Client: The target is a PemK-like protein from Alphaproteobacteria.

Its sequence: MPIPDTVHPANRDWKASLTPGHVVRFRFPVVAEAGHQPVAKRRPCLVLEVFHLSGQRFAKLAYGTSAETRANRGCEVRVNQPDGCAAAGLDRPTRFVGARSIIVSVENPSFEHVSETGSPVMGRLDASLTGRLTVIRKRLRLGATRAKNRSTERKAQRTRTANG

The starting minibinder: QEDIDLTDEELFEILASQVENYDRGYRNELMDFIKILAKNFGKERIRRILRRLAEDSDFARELLEEFLQ

Computed backbone of the complex, before any changes:
Amino acid sequence: MPIPDTVHPANRDWKASLTPGHVVRFRFPVVAEAGHQPVAKRRPCLVLEVFHLSGQRFAKLAYGTSAETRANRGCEVRVNQPDGCAAAGLDRPTRFVGARSIIVSVENPSFEHVSETGSPVMGRLDASLTGRLTVIRKRLRLGATRAKNRSTERKAQRTRTANG
Amino acid sequence: QEDIDLTDEELFEILASQVENYDRGYRNELMDFIKILAKNFGKERIRRILRRLAEDSDFARELLEEFLQ
Repeated sequence: MPIPDTVHPANRDWKASLTPGHVVRFRFPVVAEAGHQPVAKRRPCLVLEVFHLSGQRFAKLAYGTSAETRANRGCEVRVNQPDGCAAAGLDRPTRFVGARSIIVSVENPSFEHVSETGSPVMGRLDASLTGRLTVIRKRLRLGATRAKNRSTERKAQRTRTANG
Repeated sequence: QEDIDLTDEELFEILASQVENYDRGYRNELMDFIKILAKNFGKERIRRILRRLAEDSDFARELLEEFLQ
């Protein structure tokens, strides 16, 4: 028999149950300069960390993109297979760029509900990607991301001095 | 209750990473996070870290100026 749908447990509890490996819908504002309009994009983001400070719960979110780029390769989780995309709530292959991550309160209004789940949680990484997630989380532990990002950026800039 | 105890170096790396990623349009969210760090770890401690970041980042200098208001 169908369960009454007056209360959806995932909808009420998503802030408390958020965990690394979840994929969430979050509005990422792009850089706005004086005289330029800000552009906010709804993006799938991979939860890398969840933690508490002063009684508030925070999540570290890695930006998700379907664009192919060569930056920050050592800090990515790629979801390419159809079953993995379905598990994560993705409609296309997506790479989550760990080096492009932000820390936000779970109360941040830029979390957007997905009608399919009744919460901002779109799904989660397939079990086959758990090892990769663990590697990325160890590399991007709180306080480690800046040094890695700078090294990658300098290397990318040096390769732009190509002759020709 | 969880209390994360972080060294000055760890706090510096957290804020450095966020300044680098947030300079793309998340100013208000980053200021909110900085204020929470100040509440949890001490306002003067966070001010010193922001001063260090401001040496290499115009964005961090702007954040420091707002933080001091």

What site does the binder cover?

Consultant: A hydrophobic patch formed by target Phe51, Leu53, Phe58 and Ile103, the exposed backbone of Ser101 and Ile103, and a loop at Leu142 and Gly143. Every structure and outcome here is a prediction, with no experimental measurement behind it. Each round mutates the best design so far, the template.

Client: The first round is E13N/G25Y. Binder Glu13, in helix 1, rests against target Gly143, while binder Gly25, in a loop, has no steady contact. Is the variant a stronger binder than the template, or a weaker one?

Consultant: A stronger one by prediction, and it becomes the template. Asn13 hydrogen-bonds to the backbone of target Gly143, and Tyr25 lies against target Pro38. Either contact could account for the gain.

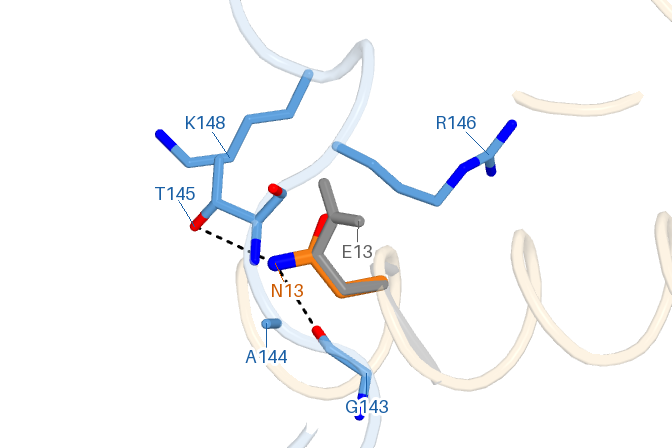
E13N near target Gly143 and Thr145, with the old binder laid onto the new pose, the old side chain gray, the new one orange and target residues blue. Each close-up shows one of several predicted models, with close polar atoms joined by dashes; the text counts only contacts that most of the models share.

Client: In S17D/N40E, binder Ser17 in helix 1 has no lasting contact, and Asn40 in helix 2 touches target Leu53 and hydrogen-bonds to Ser54. Beneficial, detrimental or neutral?

Consultant: Beneficial in the model, so both carry forward. The pose shifts, Asp17 forms a salt bridge with target Arg150, and Glu40 keeps the old contacts while adding a bond to the Ser54 backbone. Charge pairing plausibly helps, though this round cannot separate the two mutations.

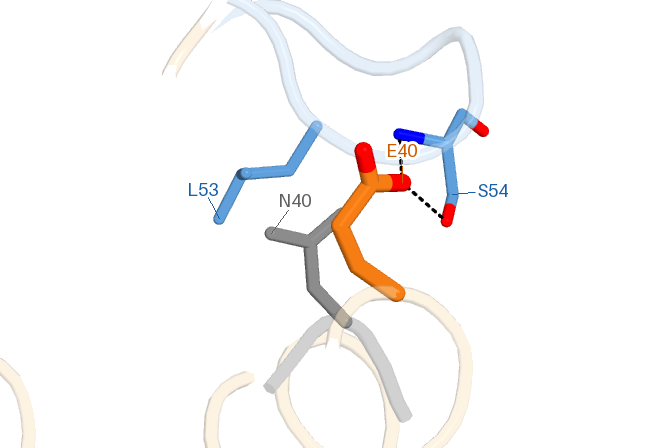
N40E beside target Leu53 and Ser54.

Client: Binder Asp32, in helix 2, has no regular partner on the target. Is predicted binding better after D32F, or not?

Consultant: Better, yes, and Phe32 joins the template. Its ring settles against target Gln56 and Phe58, and in the shifted pose binder Phe33 reaches target Phe51. Replacing a charge with an aromatic ring probably extends coverage of the hydrophobic patch.

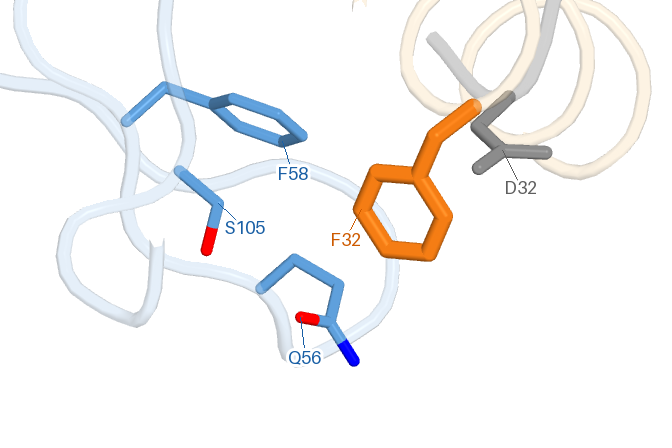
D32F with target Gln56, Phe58 and Ser105.

Client: E20G changes binder Glu20 in helix 1, which forms a salt bridge with target Lys148. Stronger or weaker?

Consultant: Far weaker by prediction, so Glu20 stays. Glycine holds no steady contact, the binder moves, and its Asn13 and Ile14 lose contacts with target Gly143 and Leu142. Both the lost charge pair and glycine's tendency to loosen helices may contribute.

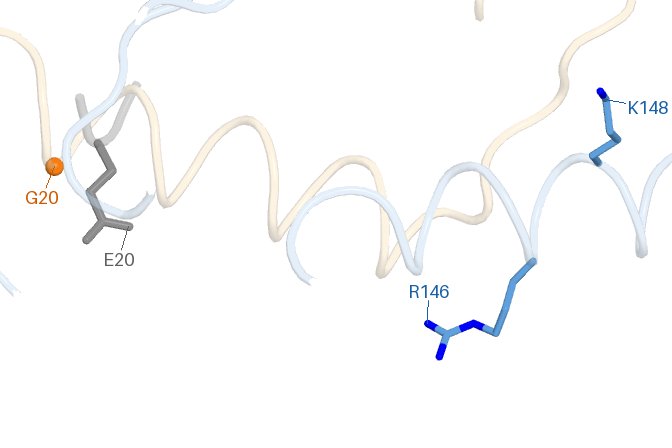
E20G near target Arg146 and Lys148.

Client: Binder Ile4, in the opening loop, leans on target Phe51 and Leu53. Which label fits I4Y: beneficial, detrimental or neutral?

Consultant: Neutral, as computed, and the template stands. Tyr4 touches the same residues, so the larger side chain seems to add nothing useful.

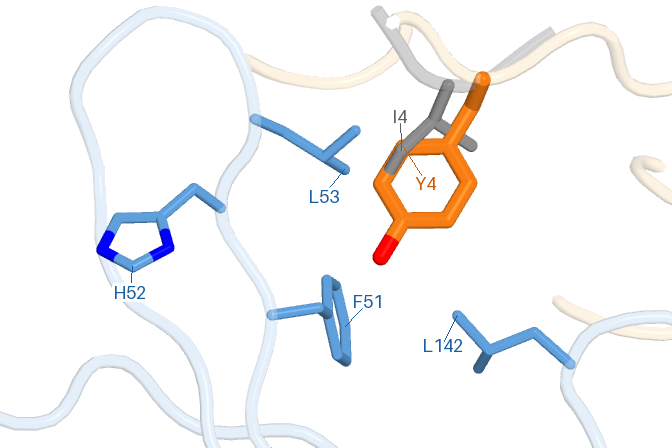
I4Y beside target Phe51 and Leu53.

Client: Binder Ile36, in helix 2, sits against target Leu53, Gln56 and Phe58. Is binding better after I36V?

Consultant: Not better; predicted binding is about unchanged, and Ile36 stays. Valine keeps those partners, suggesting that a slightly smaller branched side chain suffices. New contacts elsewhere, including binder Phe12 on target Ala156, bring no net gain.

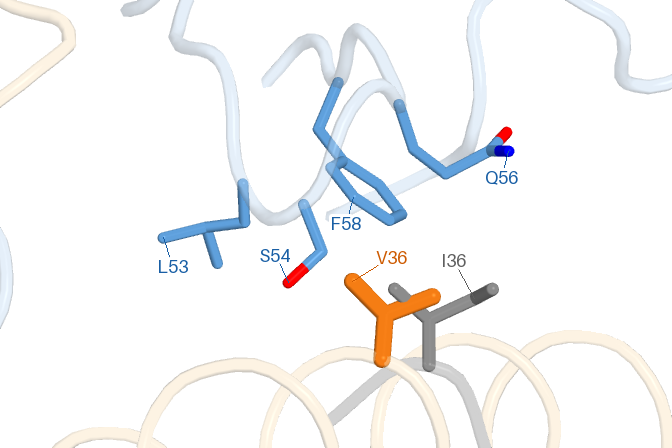
I36V among target Leu53, Gln56 and Phe58.

Client: Binder Phe33, also in helix 2, nestles against target Phe51, Phe58 and Ile103. Does F33L give a stronger binder or a weaker one?

Consultant: A much weaker one in the model, so Phe33 remains. Leucine still meets target Phe58 and Ile103 but no longer reaches Phe51. The pose changes, and binder Asn13 loses its hydrogen bonds to target Gly143 and Thr145. The full ring seems needed to span the patch and hold the binder in place.

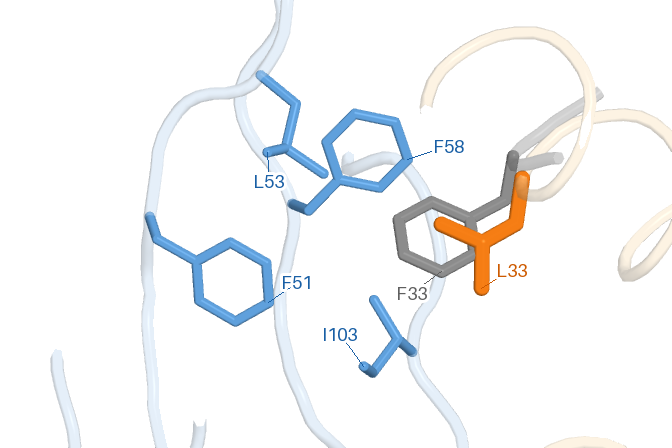
F33L among target Phe51, Leu53, Phe58 and Ile103.

Client: What about D23G/R51E? Binder Asp23, in a loop, touches target Val31 and Pro38 and hydrogen-bonds to the target's Ala32 backbone. Binder Arg51, in helix 3, has no regular partner. Beneficial, detrimental or neutral?

Consultant: Neutral; it is predicted to bind about equally and is not kept. Gly23 only grazes target Ser101, and Glu51 finds no partner. As the pose shifts, binder Asn13 loses target Gly143, while binder Asp17 pairs with target Lys60. Losses and gains may cancel.

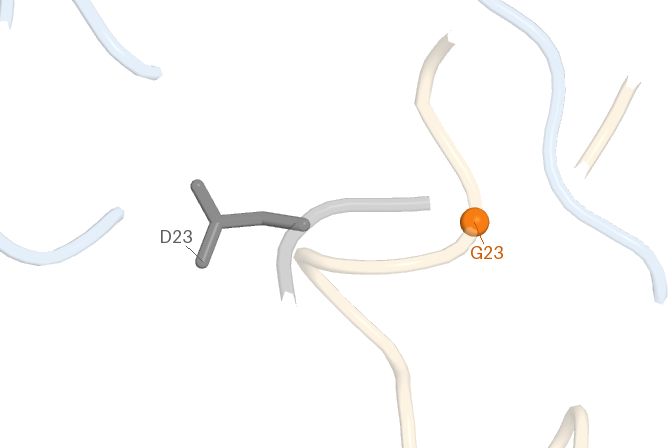
D23G, with the old binder laid onto the new pose and no target residue close enough to draw.

Client: E9K/N13D alters helix 1. Binder Glu9 lies near the like-charged target Glu153. Binder Asn13 hydrogen-bonds to target Gly143 and Thr145 and touches Ala144. Is binding better, or not?

Consultant: Not. It is far worse in the prediction, and the pair is discarded. Both new residues lie against target Lys148, and in the altered pose binder Ile14 leaves target Leu142 and Gly143. Losing the asparagine's hydrogen bonds is a likely cause, but Lys9 may share the blame.

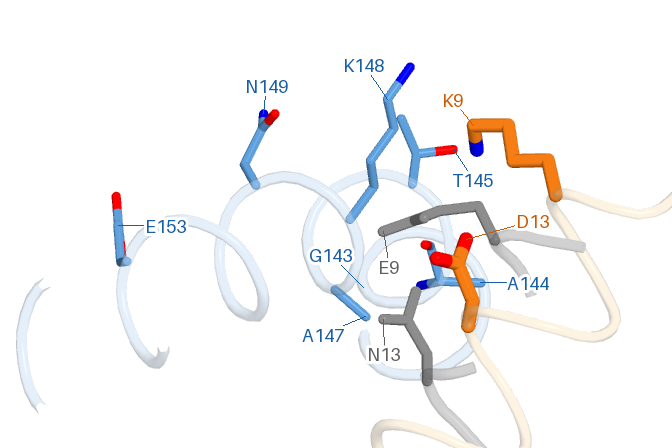
E9K/N13D near target Gly143, Thr145, Lys148 and Glu153.

Client: In N21H/F41Y, binder Asn21 in helix 1 hydrogen-bonds to the backbone of target Ala99 and Ser101, and binder Phe41 in helix 2 rests on target Leu53. Stronger or weaker?

Consultant: Far weaker, as computed, and neither is kept. His21 retains the bond to Ala99 but loses the one to Ser101, while Tyr41 still touches Leu53. The binder moves, breaking the hydrogen bonds of its Asn13. The bulkier histidine may fit this backbone poorly, though the tyrosine's hydroxyl could also matter.

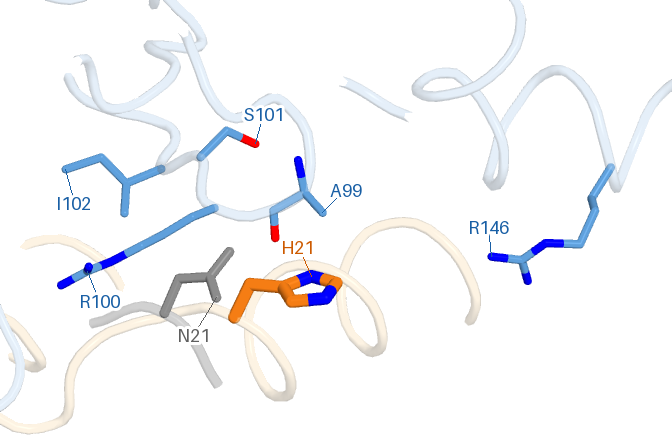
N21H beside target Ala99, Arg100 and Ser101.

Client: In the current template, binder Asp17 forms a salt bridge with target Arg146. How would you label D17Y?

Consultant: Strongly detrimental by prediction, so Asp17 stays. Tyrosine lies against Arg146 but cannot pair with its charge, and binder Gln18 loses a hydrogen bond to the target's Ser101 backbone. This basic spot appears to favor a small acid over a large ring.

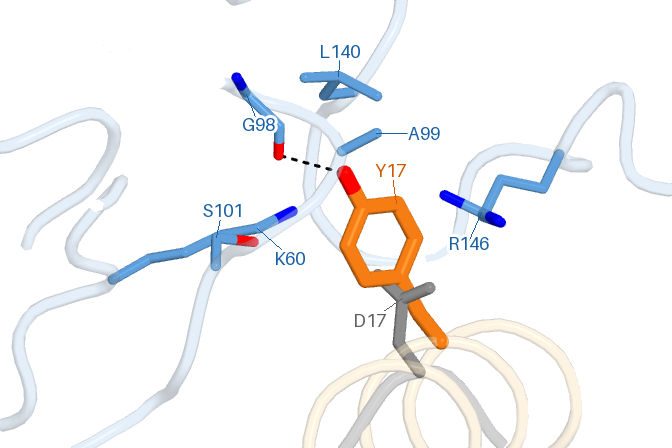
D17Y near target Lys60, Ser101 and Arg146.

Client: I4L returns to binder Ile4, against target Phe51 and Leu53. Is binding better?

Consultant: Not better; the modelled binding is about the same, and the template holds. Leucine keeps both partners, as tyrosine does, so the exact shape here seems to matter little.

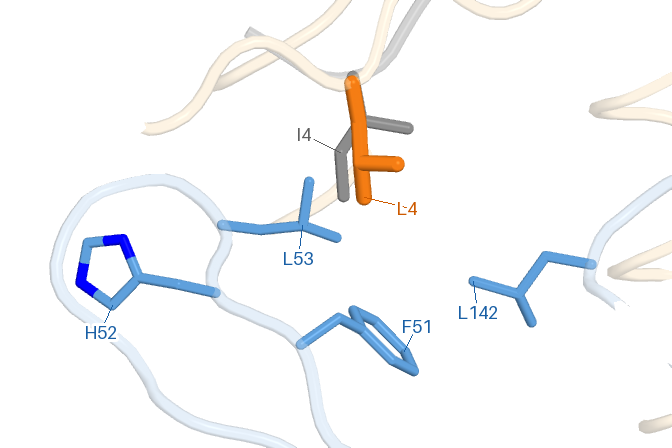
I4L beside target Phe51 and Leu53.

Client: In E10Q/R51E, binder Glu10 in helix 1 touches target Gly143, and binder Arg51 has no lasting contact. Stronger or weaker?

Consultant: Neither; it is expected to bind equivalently and is not carried forward. Gln10 still touches Gly143, and Glu51 remains without a partner. Neither original charge appears important to the interface.

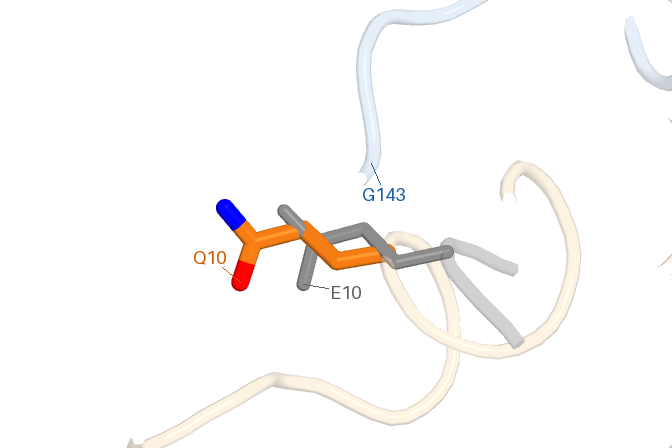
E10Q beside target Gly143.

Client: N13Q lengthens binder Asn13, which bonds to target Gly143 and Thr145 and lies against Ala144. Beneficial, detrimental or neutral?

Consultant: Detrimental in the model, so Asn13 remains. Glutamine merely brushes Ala144, the pose shifts, and binder Glu10 and Ile14 lose their contacts with that target loop. The amide is the same, so the extra carbon probably places it badly for those hydrogen bonds.

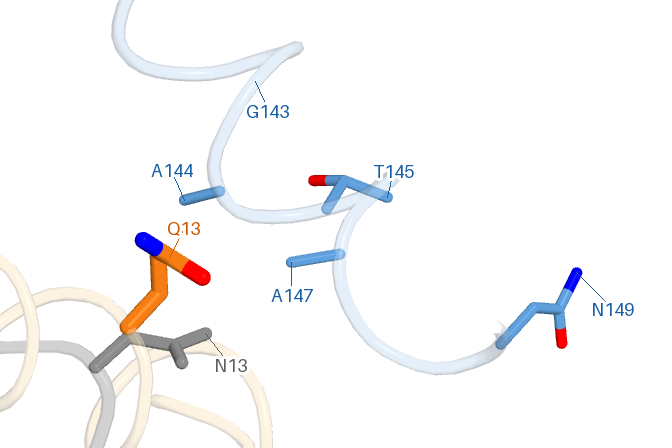
N13Q near target Gly143, Ala144 and Thr145.

Client: I4V/I36V shortens binder Ile4, on target Phe51 and Leu53, and binder Ile36, on target Leu53, Gln56 and Phe58. Is binding better, or not?

Consultant: Not better; it is about unchanged by prediction, and both isoleucines stay. Val36 keeps its partners, while Val4 no longer holds a steady contact. That suggests position 4 contributes little.

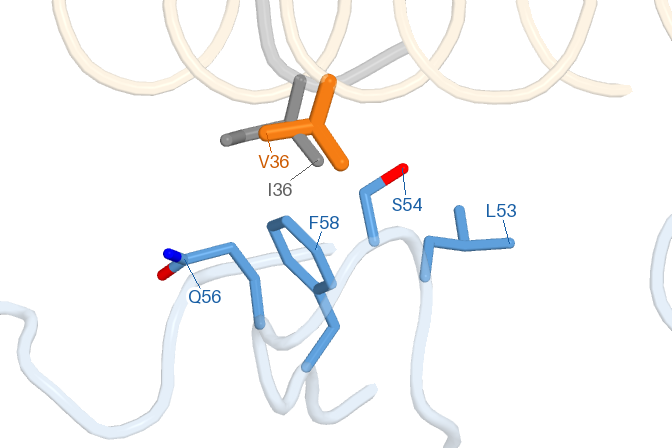
I36V with target Leu53, Ser54, Gln56 and Phe58.

Client: Binder Lys39, in helix 2, lies against target Ser54. Is the K39E variant stronger or weaker?

Consultant: Weaker, as computed, so Lys39 is retained. Glutamate only skims Ser54, and across the interface binder Asn13 loses its bonds to target Gly143 and Thr145. The lysine has no salt bridge with the target to lose, so the local contacts do not fully explain this.

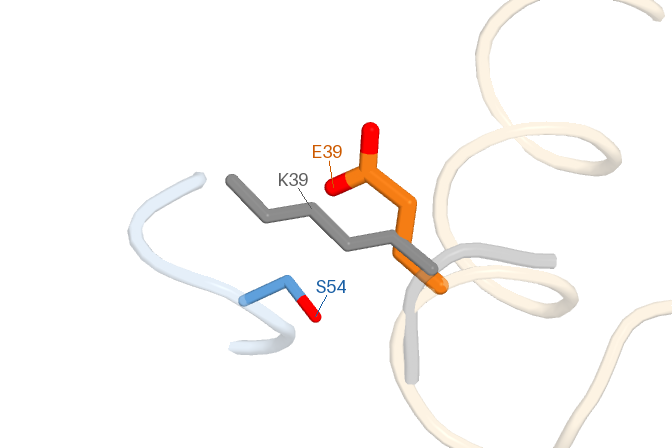
K39E beside target Ser54.

Client: In I4V/E40H, binder Ile4 touches target Phe51 and Leu53. Binder Glu40 touches Leu53 too, and hydrogen-bonds to the side chain and backbone of target Ser54. Which label fits?

Consultant: Neutral in the prediction, and the template stands. Val4 touches only Leu53. His40 keeps Leu53 and the bond to the Ser54 side chain but loses the backbone bond. Neither that bond nor the negative charge at position 40 seems essential.

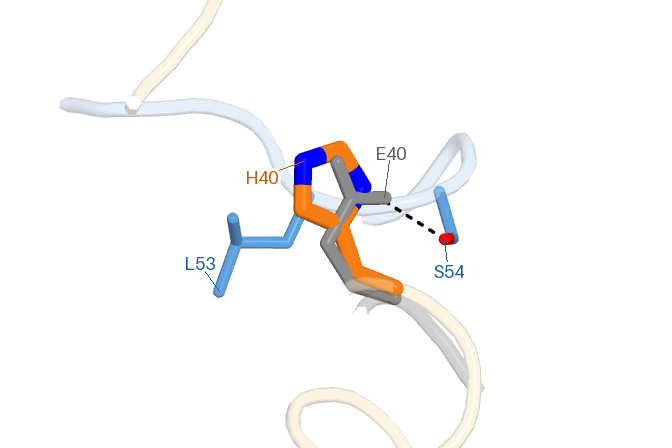
E40H beside target Leu53 and Ser54.

Client: Which design is best overall?

Consultant: The one carrying E13N/S17D/G25Y/D32F/N40E. It is predicted to bind far better than the start, and its interface is modelled with confidence.

Its sequence: QEDIDLTDEELFNILADQVENYDRYYRNELMFFIKILAKEFGKERIRRILRRLAEDSDFARELLEEFLQ

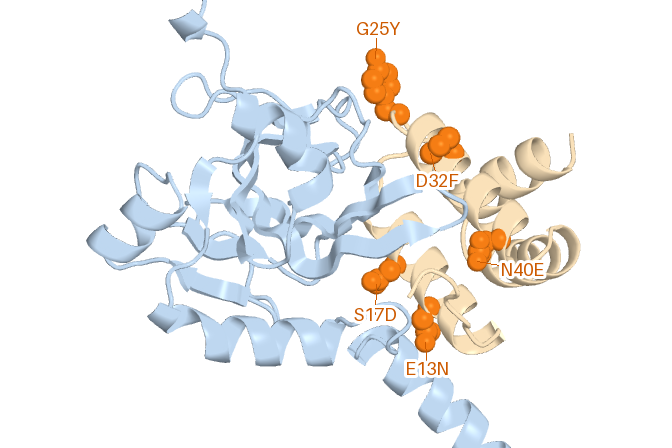
The whole final complex, with the target pale blue, the binder pale orange and the side chains that differ from the start as orange spheres.

Client: What does this target want from a binder?

Consultant: The predictions favor two kinds of contact. Binder helix 2 covers the hydrophobic patch, with aromatic rings at positions 32 and 33 and either isoleucine or valine at 36. Binder helix 1 supplies polar partners: Asn13 for target Gly143 and Thr145, and the acids Asp17 and Glu20 for target Arg146 and Lys148. Binder Gln18, Asn21 and Tyr22 hydrogen-bond to exposed target backbone between Ala99 and Ile103, though none is mutated alone.

Binder positions 4, 10, 40 and 51 tolerate the replacements tried. The predictions argue against leucine at 33, glutamine at 13, tyrosine at 17, glycine at 20 and glutamate at 39. They also disfavor E9K/N13D and N21H/F41Y, although the blame within each pair is unresolved.